Student: The target is an RNA ligase domain-containing protein from Actinomycetes: MQKIPTVFVRDFDNNPAPVLPKVTPGCEWVLTGEGQATRKYDGTCVMLDEAGKWWARREVKPRKPEPPNYIALSVDTETGKTIGWEPIGQSSFAKFHAEALQAAGSSEWTAGTFELIGPKVNGNPEGGDVHRLVEHAAAQHVSVPELTFEGIGSTVLALAAVDGCEGIVWHHPDGRMAKIKARDFPKT
The starting nanobody is: QVQLVESGGGSVQAGGSLRLSCAASGTISSIYRMGWFRQAPGKEREGVAALYTSDGSTYYADSVKGRFTVSLDNAKNTVYLQMNSLKPEDTALYYCAAGRSNSYNLFEPLLFAYWGQGTQVTVSA

Computed backbone of the complex, before any changes:
Amino acid sequence: MQKIPTVFVRDFDNNPAPVLPKVTPGCEWVLTGEGQATRKYDGTCVMLDEAGKWWARREVKPRKPEPPNYIALSVDTETGKTIGWEPIGQSSFAKFHAEALQAAGSSEWTAGTFELIGPKVNGNPEGGDVHRLVEHAAAQHVSVPELTFEGIGSTVLALAAVDGCEGIVWHHPDGRMAKIKARDFPKT
Amino acid sequence: QVQLVESGGGSVQAGGSLRLSCAASGTISSIYRMGWFRQAPGKEREGVAALYTSDGSTYYADSVKGRFTVSLDNAKNTVYLQMNSLKPEDTALYYCAAGRSNSYNLFEPLLFAYWGQGTQVTVSA
């Protein structure tokens, strides 16, 4: 599972389920300012390691075995879900990652994490016609003046209105992420 | 090429303190992350404390927050780990590590290119 938690709790009594002014448990670090906010590119996470090998993020449900060559990052003992890395070659995204590398031509990639986006990734929410890699460290930073429900809501709705930005992703230095989308907020 | 040399490990009673040092030499201008990992017998290696060399921002594992402090002396190219209020659970082989990536995930070992030999820390009850 490559989904990132939403910063605020969803209202499950509605469809679609908008967010409520209540922080999701485990996302409090966003409101305390521990994360770096960036423009959300909606795809899947891959990593280039220091040895020059590519990895895909992979979630493992409690009732499923870990895939071969898997490196666990964390295990939630309450839900039993594991998040970690698997070699890109065994990932369902392998072909699309290879296309993204080919499309970039002779690029020199630095070790780090990237968002893989494009036509065959998660329903192509970015709307592009080619697979691409967006470096997380180089992703457009977003200034969020007030780290509150209203402040975050105002910021993400303004970004959507101005340049079609889908949302915000916060990156914690320990590898945690959290997201919010403009469409997560109730319409006025 | 970067070489990392740890020192300062040893044995201590619970509640005691130790200070680990890691001197870096070589092509250190390319290093953007430095930190400490540990591995206890029968356990996986885990991140303990790390920093970005560009701005000195520090990050800690939850199990050591408030007890451990990581710091960098740029003049000596040396990273330190001050370990206070030590517990038997802190017993492990401690590794210094350095990497070239400025990416997030300061506790991702695959984003560290250089590793020290390790220094043992033993905390007795």

Tutor: All structures and binding effects here are predicted, not measured.

Student: Numbering each chain sequentially, round one changes the binder's CDR3: glycine in place of Arg100, lysine in place of Ser101, alanine in place of Asn102 and phenylalanine in place of Leu110. Arg100 salt-bridges the target's Glu50, Ser101 hydrogen-bonds to Glu50 and Ala111, Asn102 grazes Ala137, and Leu110 rests on Met47 and Trp55. Does binding rise, fall or hold?

Tutor: Predicted binding falls sharply, with no reliable pose. Losing the salt bridge may contribute, but the four swaps are confounded.

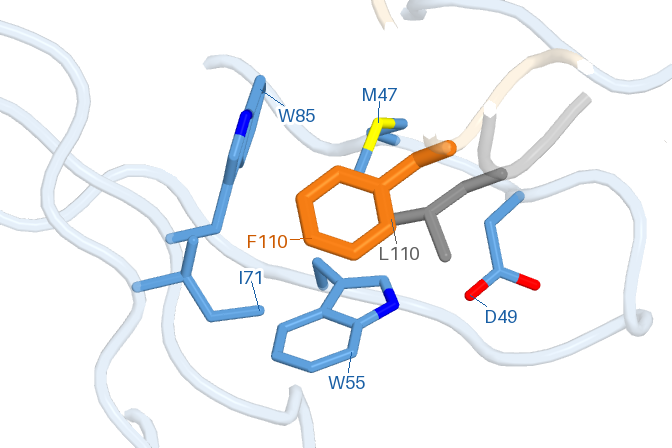
Phenylalanine in place of Leu110 near the target's Met47 and Trp55, with old side chains gray, new ones orange and target residues blue. Here and below, any dashes link polar atoms that lie close in one sampled model; the discussion ignores those that don't recur across predictions.

Student: What about glycine in place of Ser103 and tyrosine in place of Phe112? Ser103 hydrogen-bonds to the target's Thr113, while Phe112 brushes Glu50.

Tutor: They boost predicted binding and become the baseline. Gly103 only grazes Ala137 and Tyr112 still brushes Glu50, so contacts don't explain the gain.

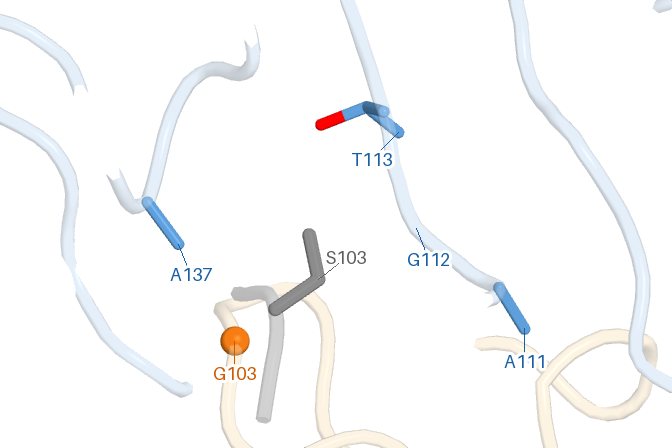
Glycine in place of Ser103, by the target's Thr113 and Ala137.

Student: How do arginine in place of Tyr104 and aspartate in place of Asn105 alter the interaction? Tyr104 lies against the target's Gln36, His136, Ala137 and His171; Asn105 bonds to Thr113 and Pro173.

Tutor: The modelled interaction is greatly diminished. The binder shifts, pairing Arg104 with the target's Glu115 and Asp105 with Arg57. Those salt bridges apparently cannot replace the original fit.

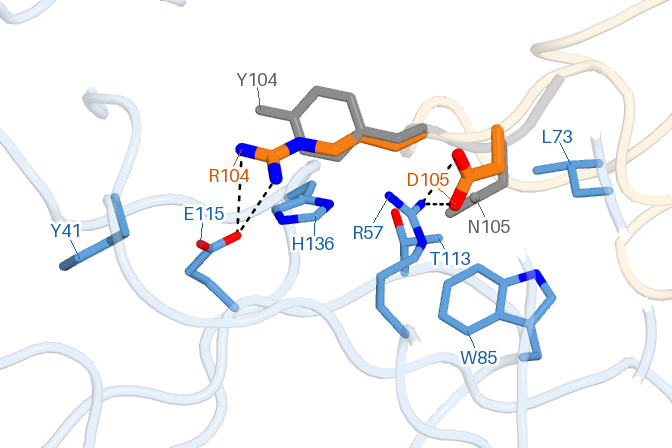
Arginine in place of Tyr104 and aspartate in place of Asn105, overlaid near the target's Glu115 and Arg57.

Student: Might arginine in place of Tyr52, with phenylalanine in place of Tyr112, bind more poorly? Tyr52, in CDR2, leans on the target's Pro173; Tyr112 skims Glu50.

Tutor: Yes, much poorer binding is expected. Arg52 finds no stable partner, Phe112 still skims Glu50, and the binder's Ser101 loses its bond there. The charge or the missing hydroxyl could be responsible.

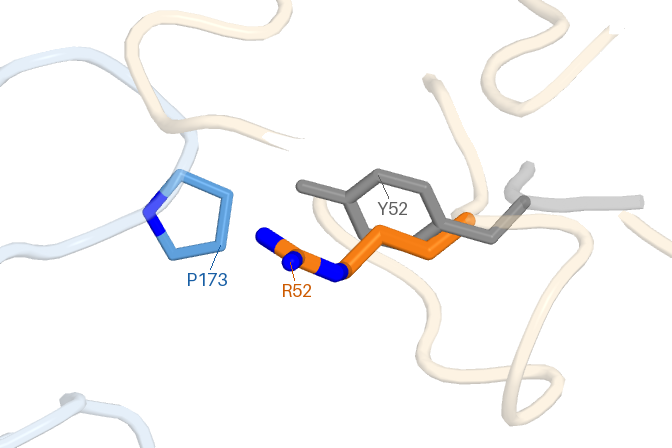
Arginine in place of Tyr52, by the target's Pro173.

Student: Is the candidate stronger or weaker with isoleucine in place of Tyr52 and proline in place of Tyr104, the rings by the target's Pro173 and histidines?

Tutor: Stronger, the predictions say, and this becomes the baseline. Pro104 keeps touching His136 and His171, Ile52 grazes Gln36, and the binder's Tyr59 settles against Glu34, Gly35 and Gln36. Proline may stiffen the loop, though neither swap is isolated.

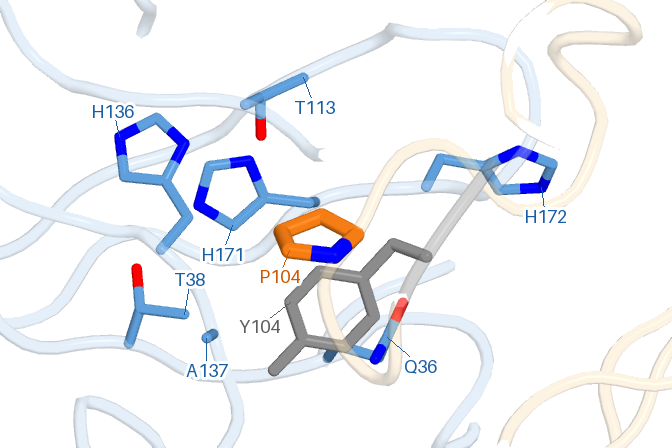
Proline in place of Tyr104, by the target's His136 and His171.

Student: Do tyrosine in place of Leu106 and methionine in place of Leu111 raise, lower or preserve binding? Leu106 touches the target's Gln36 and Pro173; Leu111 sits against Met47, Ala111 and Gly112.

Tutor: They lower predicted binding greatly, leaving no dependable pose. Leucine's compact, branched shape may matter at either site.

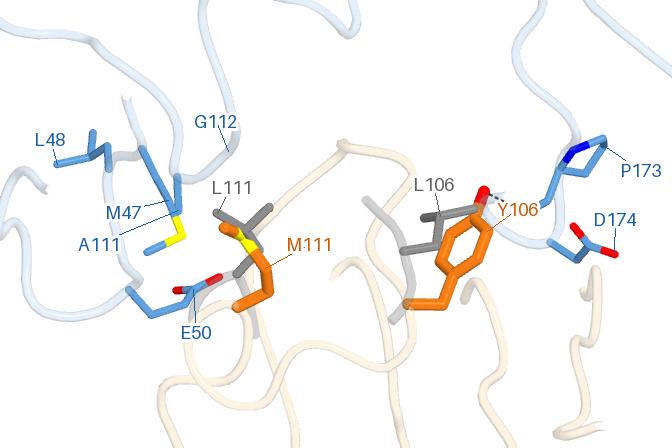
Tyrosine in place of Leu106 and methionine in place of Leu111, near the target's Pro173 and Met47.

Student: Next come histidine in place of Asn102, arginine in place of both Phe107 and Glu108, and glutamate in place of Ala113. The old residues respectively touch the target's Ala138, Pro173 and Asp174, Met47 and Trp85, and Glu50. What changes?

Tutor: Predicted binding erodes badly, and placement is uncertain. Reversing the charge at 108 could break its hydrogen bond to Trp85, and Glu50 may repel the new glutamate.

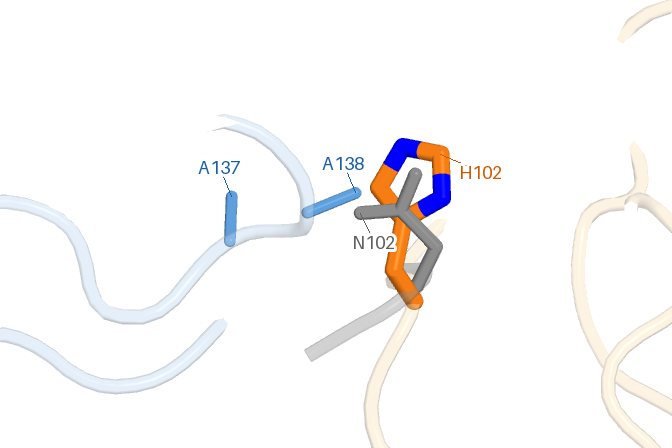
Histidine in place of Asn102, overlaid near the target's Ala137 and Ala138.

Student: And valine in place of Ser101, with arginine in place of Asn102? Ser101 now grazes the target's Glu50, Ala111 and Gly112; Asn102 bonds to Ala138's backbone.

Tutor: The modelled interaction is essentially unaltered, so the baseline stays. Val101 nestles against Ala111 and Gly112, while Arg102 only brushes Ala137. Added packing may offset lost hydrogen bonding.

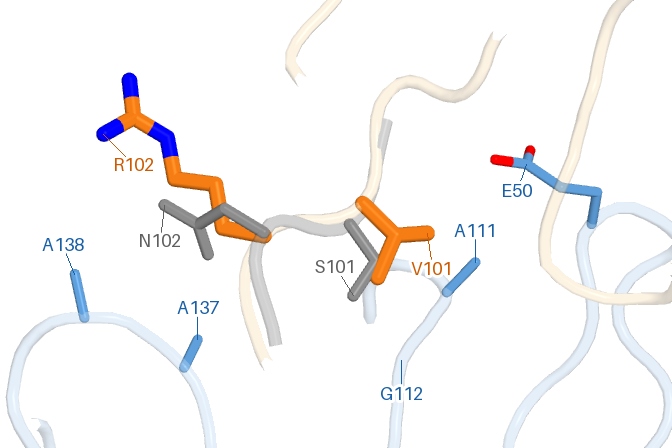
Valine in place of Ser101 and arginine in place of Asn102, near the target's Ala111 and Ala137.

Student: Might histidine in place of Phe107 and threonine in place of Pro109 bind more poorly? Phe107 covers the target's Pro173 and Asp174, with a backbone bond to Pro173; Pro109 skims Leu73.

Tutor: Yes, far poorer binding is expected. His107 touches Met1 instead, Thr109 has no lasting contact, and the binder's Tyr59 leaves the Glu34 patch. The ring and proline may both help position the loop.

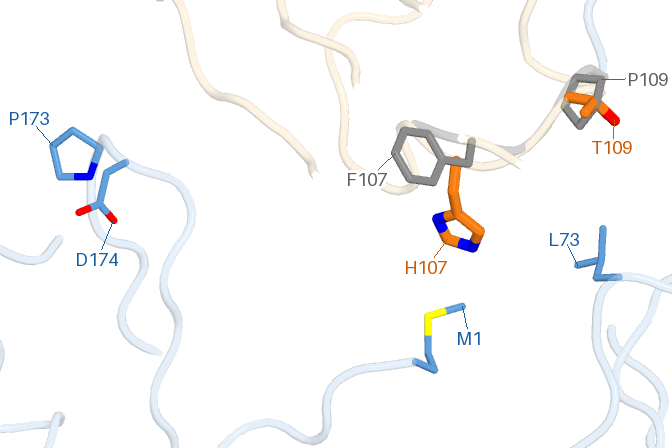
Histidine in place of Phe107 and threonine in place of Pro109, with the target's Met1, Leu73 and Pro173.

Student: Stronger or weaker with leucine in place of Phe107, on the target's Pro173, and glutamine in place of Leu110, on Met47 and Trp55?

Tutor: Much weaker, it seems, with no convincing predicted pose. Polar glutamine probably suits that greasy patch poorly, though Leu107 may share the blame.

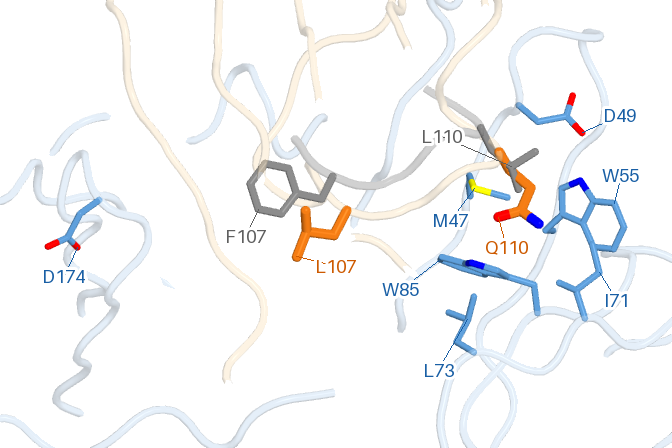
Leucine in place of Phe107 and glutamine in place of Leu110, near the target's Asp174, Met47 and Trp55.

Student: Consider serine in place of Gly103, leucine in place of Asn105, glycine in place of Phe107 and aspartate in place of Ala113. The old residues meet the target's Gln36, Thr113, Pro173 and Glu50, respectively. Does binding rise or fall?

Tutor: It falls steeply in the predictions, without a settled pose. Plausibly, glycine gives up the ring's packing and aspartate repels Glu50.

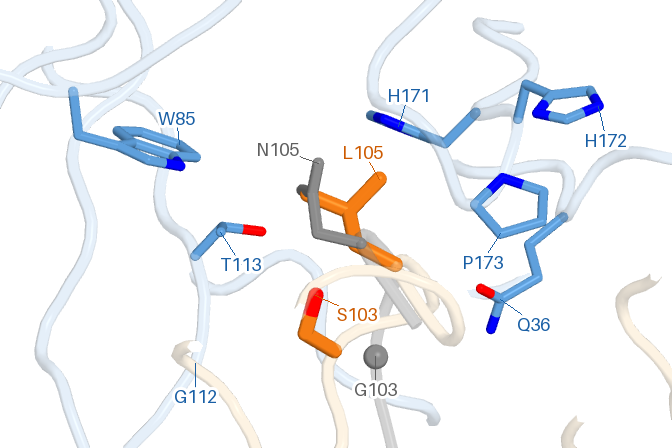
Serine in place of Gly103 and leucine in place of Asn105, overlaid near the target's Gln36 and Thr113.

Student: What do leucine in place of Ile52 and glutamate in place of Leu106 do? Ile52 grazes the target's Gln36; Leu106 rests on Gln36 and Pro173.

Tutor: They erode predicted binding, though less drastically. Leu52 loses contact, Glu106 makes a backbone bond to Pro173 but loses the packing, and the binder's Tyr59 leaves the Glu34 patch. Hydrogen bonding seemingly doesn't make up for lost packing.

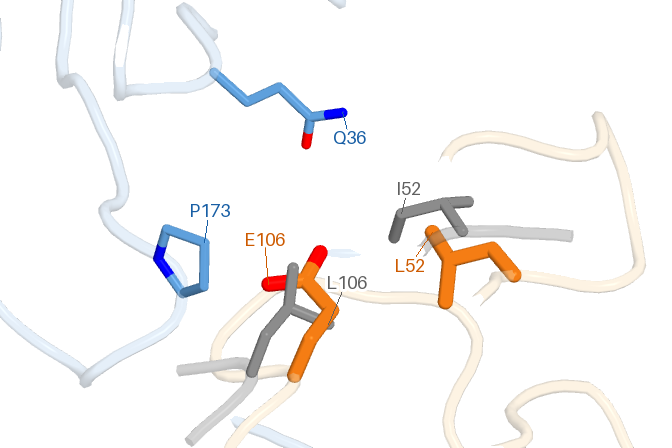
Leucine in place of Ile52 and glutamate in place of Leu106, by the target's Gln36 and Pro173.

Student: How do proline in place of Gly103 and leucine in place of Phe107 affect the interaction? Their backbones currently bond to the target's Gln36 and Pro173.

Tutor: The computed interaction is severely diminished, with no trustworthy pose. Proline lacks a backbone NH and may distort the turn, but Leu107 confounds that reading.

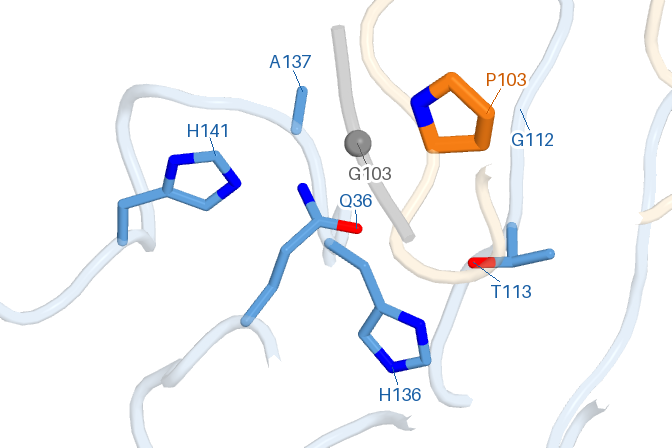
Proline in place of Gly103, overlaid near the target's Gln36 and Thr113.

Student: Might valine in place of Tyr59 and tryptophan in place of Phe107 bind more poorly? Tyr59 spans the target's Glu34 to Gln36 and, like Phe107, touches Pro173.

Tutor: Yes, much poorer binding is expected. The pose moves, Val59 meets Asp174, Trp107 loses contact, and the binder's Asp62 loses its salt bridge to Arg176. Valine may be too short, or tryptophan too bulky.

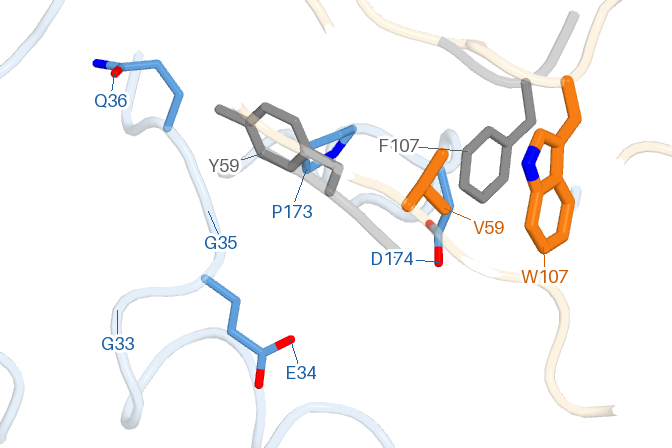
Valine in place of Tyr59 and tryptophan in place of Phe107, near the target's Gln36, Pro173 and Asp174.

Student: Take alanine in place of Arg33, valine in place of Ser101, arginine in place of Asn102 and isoleucine in place of Asn105. Arg33, in CDR1, has no steady contact; the others touch the target's Ala111, Ala138 and Thr113. Stronger or weaker?

Tutor: Stronger by prediction, and all four enter the baseline. Arg102 salt-bridges Glu135 and makes backbone bonds to Ala111 and Thr113, while Ile105 lies against Thr113 and Gly175. Since Val101 and Arg102 together were neutral earlier, Ile105 or Ala33 probably helps, perhaps by reseating the loop.

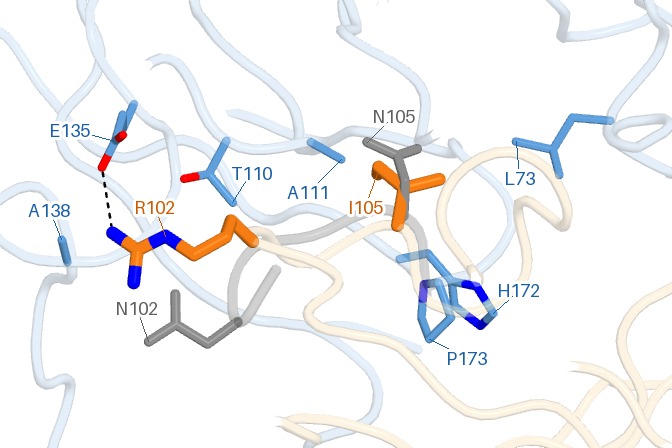
Arginine in place of Asn102 and isoleucine in place of Asn105, near the target's Ala111, Glu135 and Pro173.

Student: Does tyrosine in place of both Phe107 and Leu111 raise or lower binding? They cover the target's Pro173 and Met47 patches.

Tutor: It lowers predicted binding sharply, and no clear pose emerges. Either site may lack room for a larger, more polar side chain.

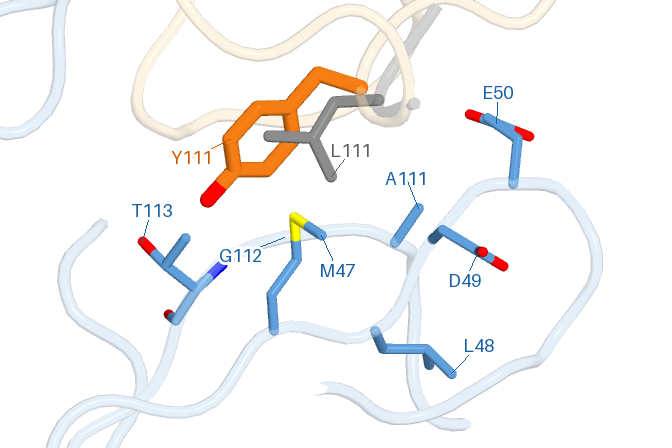
Tyrosine in place of Leu111, overlaid near the target's Met47, Ala111 and Gly112.

Student: What about leucine in place of Phe107, on the target's Pro173 and Asp174, with phenylalanine in place of Tyr112, beside Glu50?

Tutor: Predicted binding erodes heavily. Leu107 still touches Pro173 but loses the backbone bond and Asp174, and the binder's Arg102 loses its bond to Thr113. The ring may seat the loop, although Phe112 also appeared in an earlier losing round.

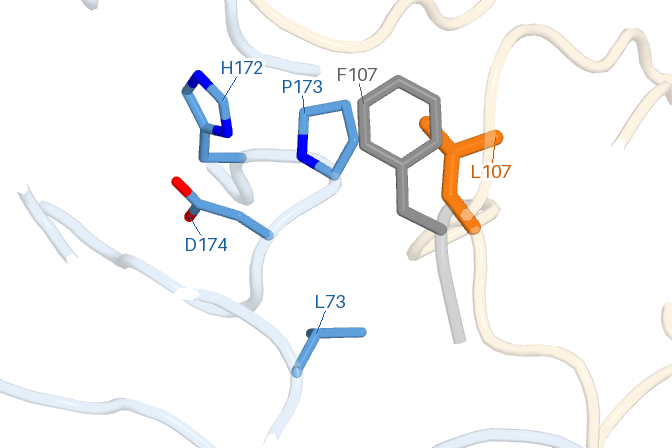
Leucine in place of Phe107, by the target's Pro173 and Asp174.

Student: How do asparagine in place of Tyr59 and tyrosine in place of Leu106 alter things? Tyr59 touches the target's Glu34, Gln36 and Pro173; Leu106 bonds to Pro173's backbone.

Tutor: The modelled interaction is greatly diminished, with no secure pose. Asparagine probably covers too little surface, and Tyr106 may crowd the site.

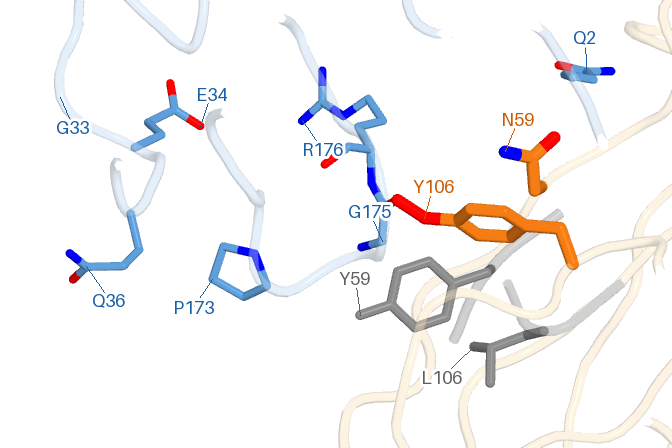
Asparagine in place of Tyr59 and tyrosine in place of Leu106, near the target's Glu34, Gln36 and Pro173.

Student: Which design comes out best?

Tutor: The round fifteen baseline, predicted to bind far better than the start, with a confidently modelled interface: QVQLVESGGGSVQAGGSLRLSCAASGTISSIYAMGWFRQAPGKEREGVAALITSDGSTYYADSVKGRFTVSLDNAKNTVYLQMNSLKPEDTALYYCAAGRVRGPILFEPLLYAYWGQGTQVTVSA

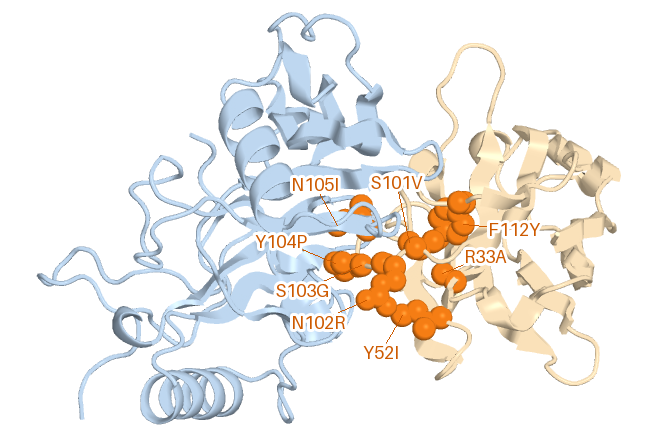
The final complex, with the target pale blue, the binder pale orange and changed side chains as orange spheres.

Student: What does this target want?

Tutor: The predictions favor a closely fitted, largely hydrophobic CDR3. That means Leu110 and Leu111 on the target's Met47 patch, Phe107 on Pro173 and Asp174, Leu106 bonded to Pro173's backbone, and Gly103, Pro104 and Ile105 between the histidines and Thr113. CDR2 contributes Tyr59's ring against Glu34, Gln36 and Pro173.

Around that core, they favor complementary polar partners: the binder's Arg100 with the target's Glu50, Arg102 with Glu135, Glu108 with Trp85, and framework residues Asp62 and Lys65 with Arg176 and Glu34.

They disfavor replacing Phe107, shrinking Tyr59, enlarging the leucines or making them polar, adding charges at 104 and 105, and putting acids at 113 beside the target's Glu50. Every round combines swaps, so these single-position preferences remain inferences.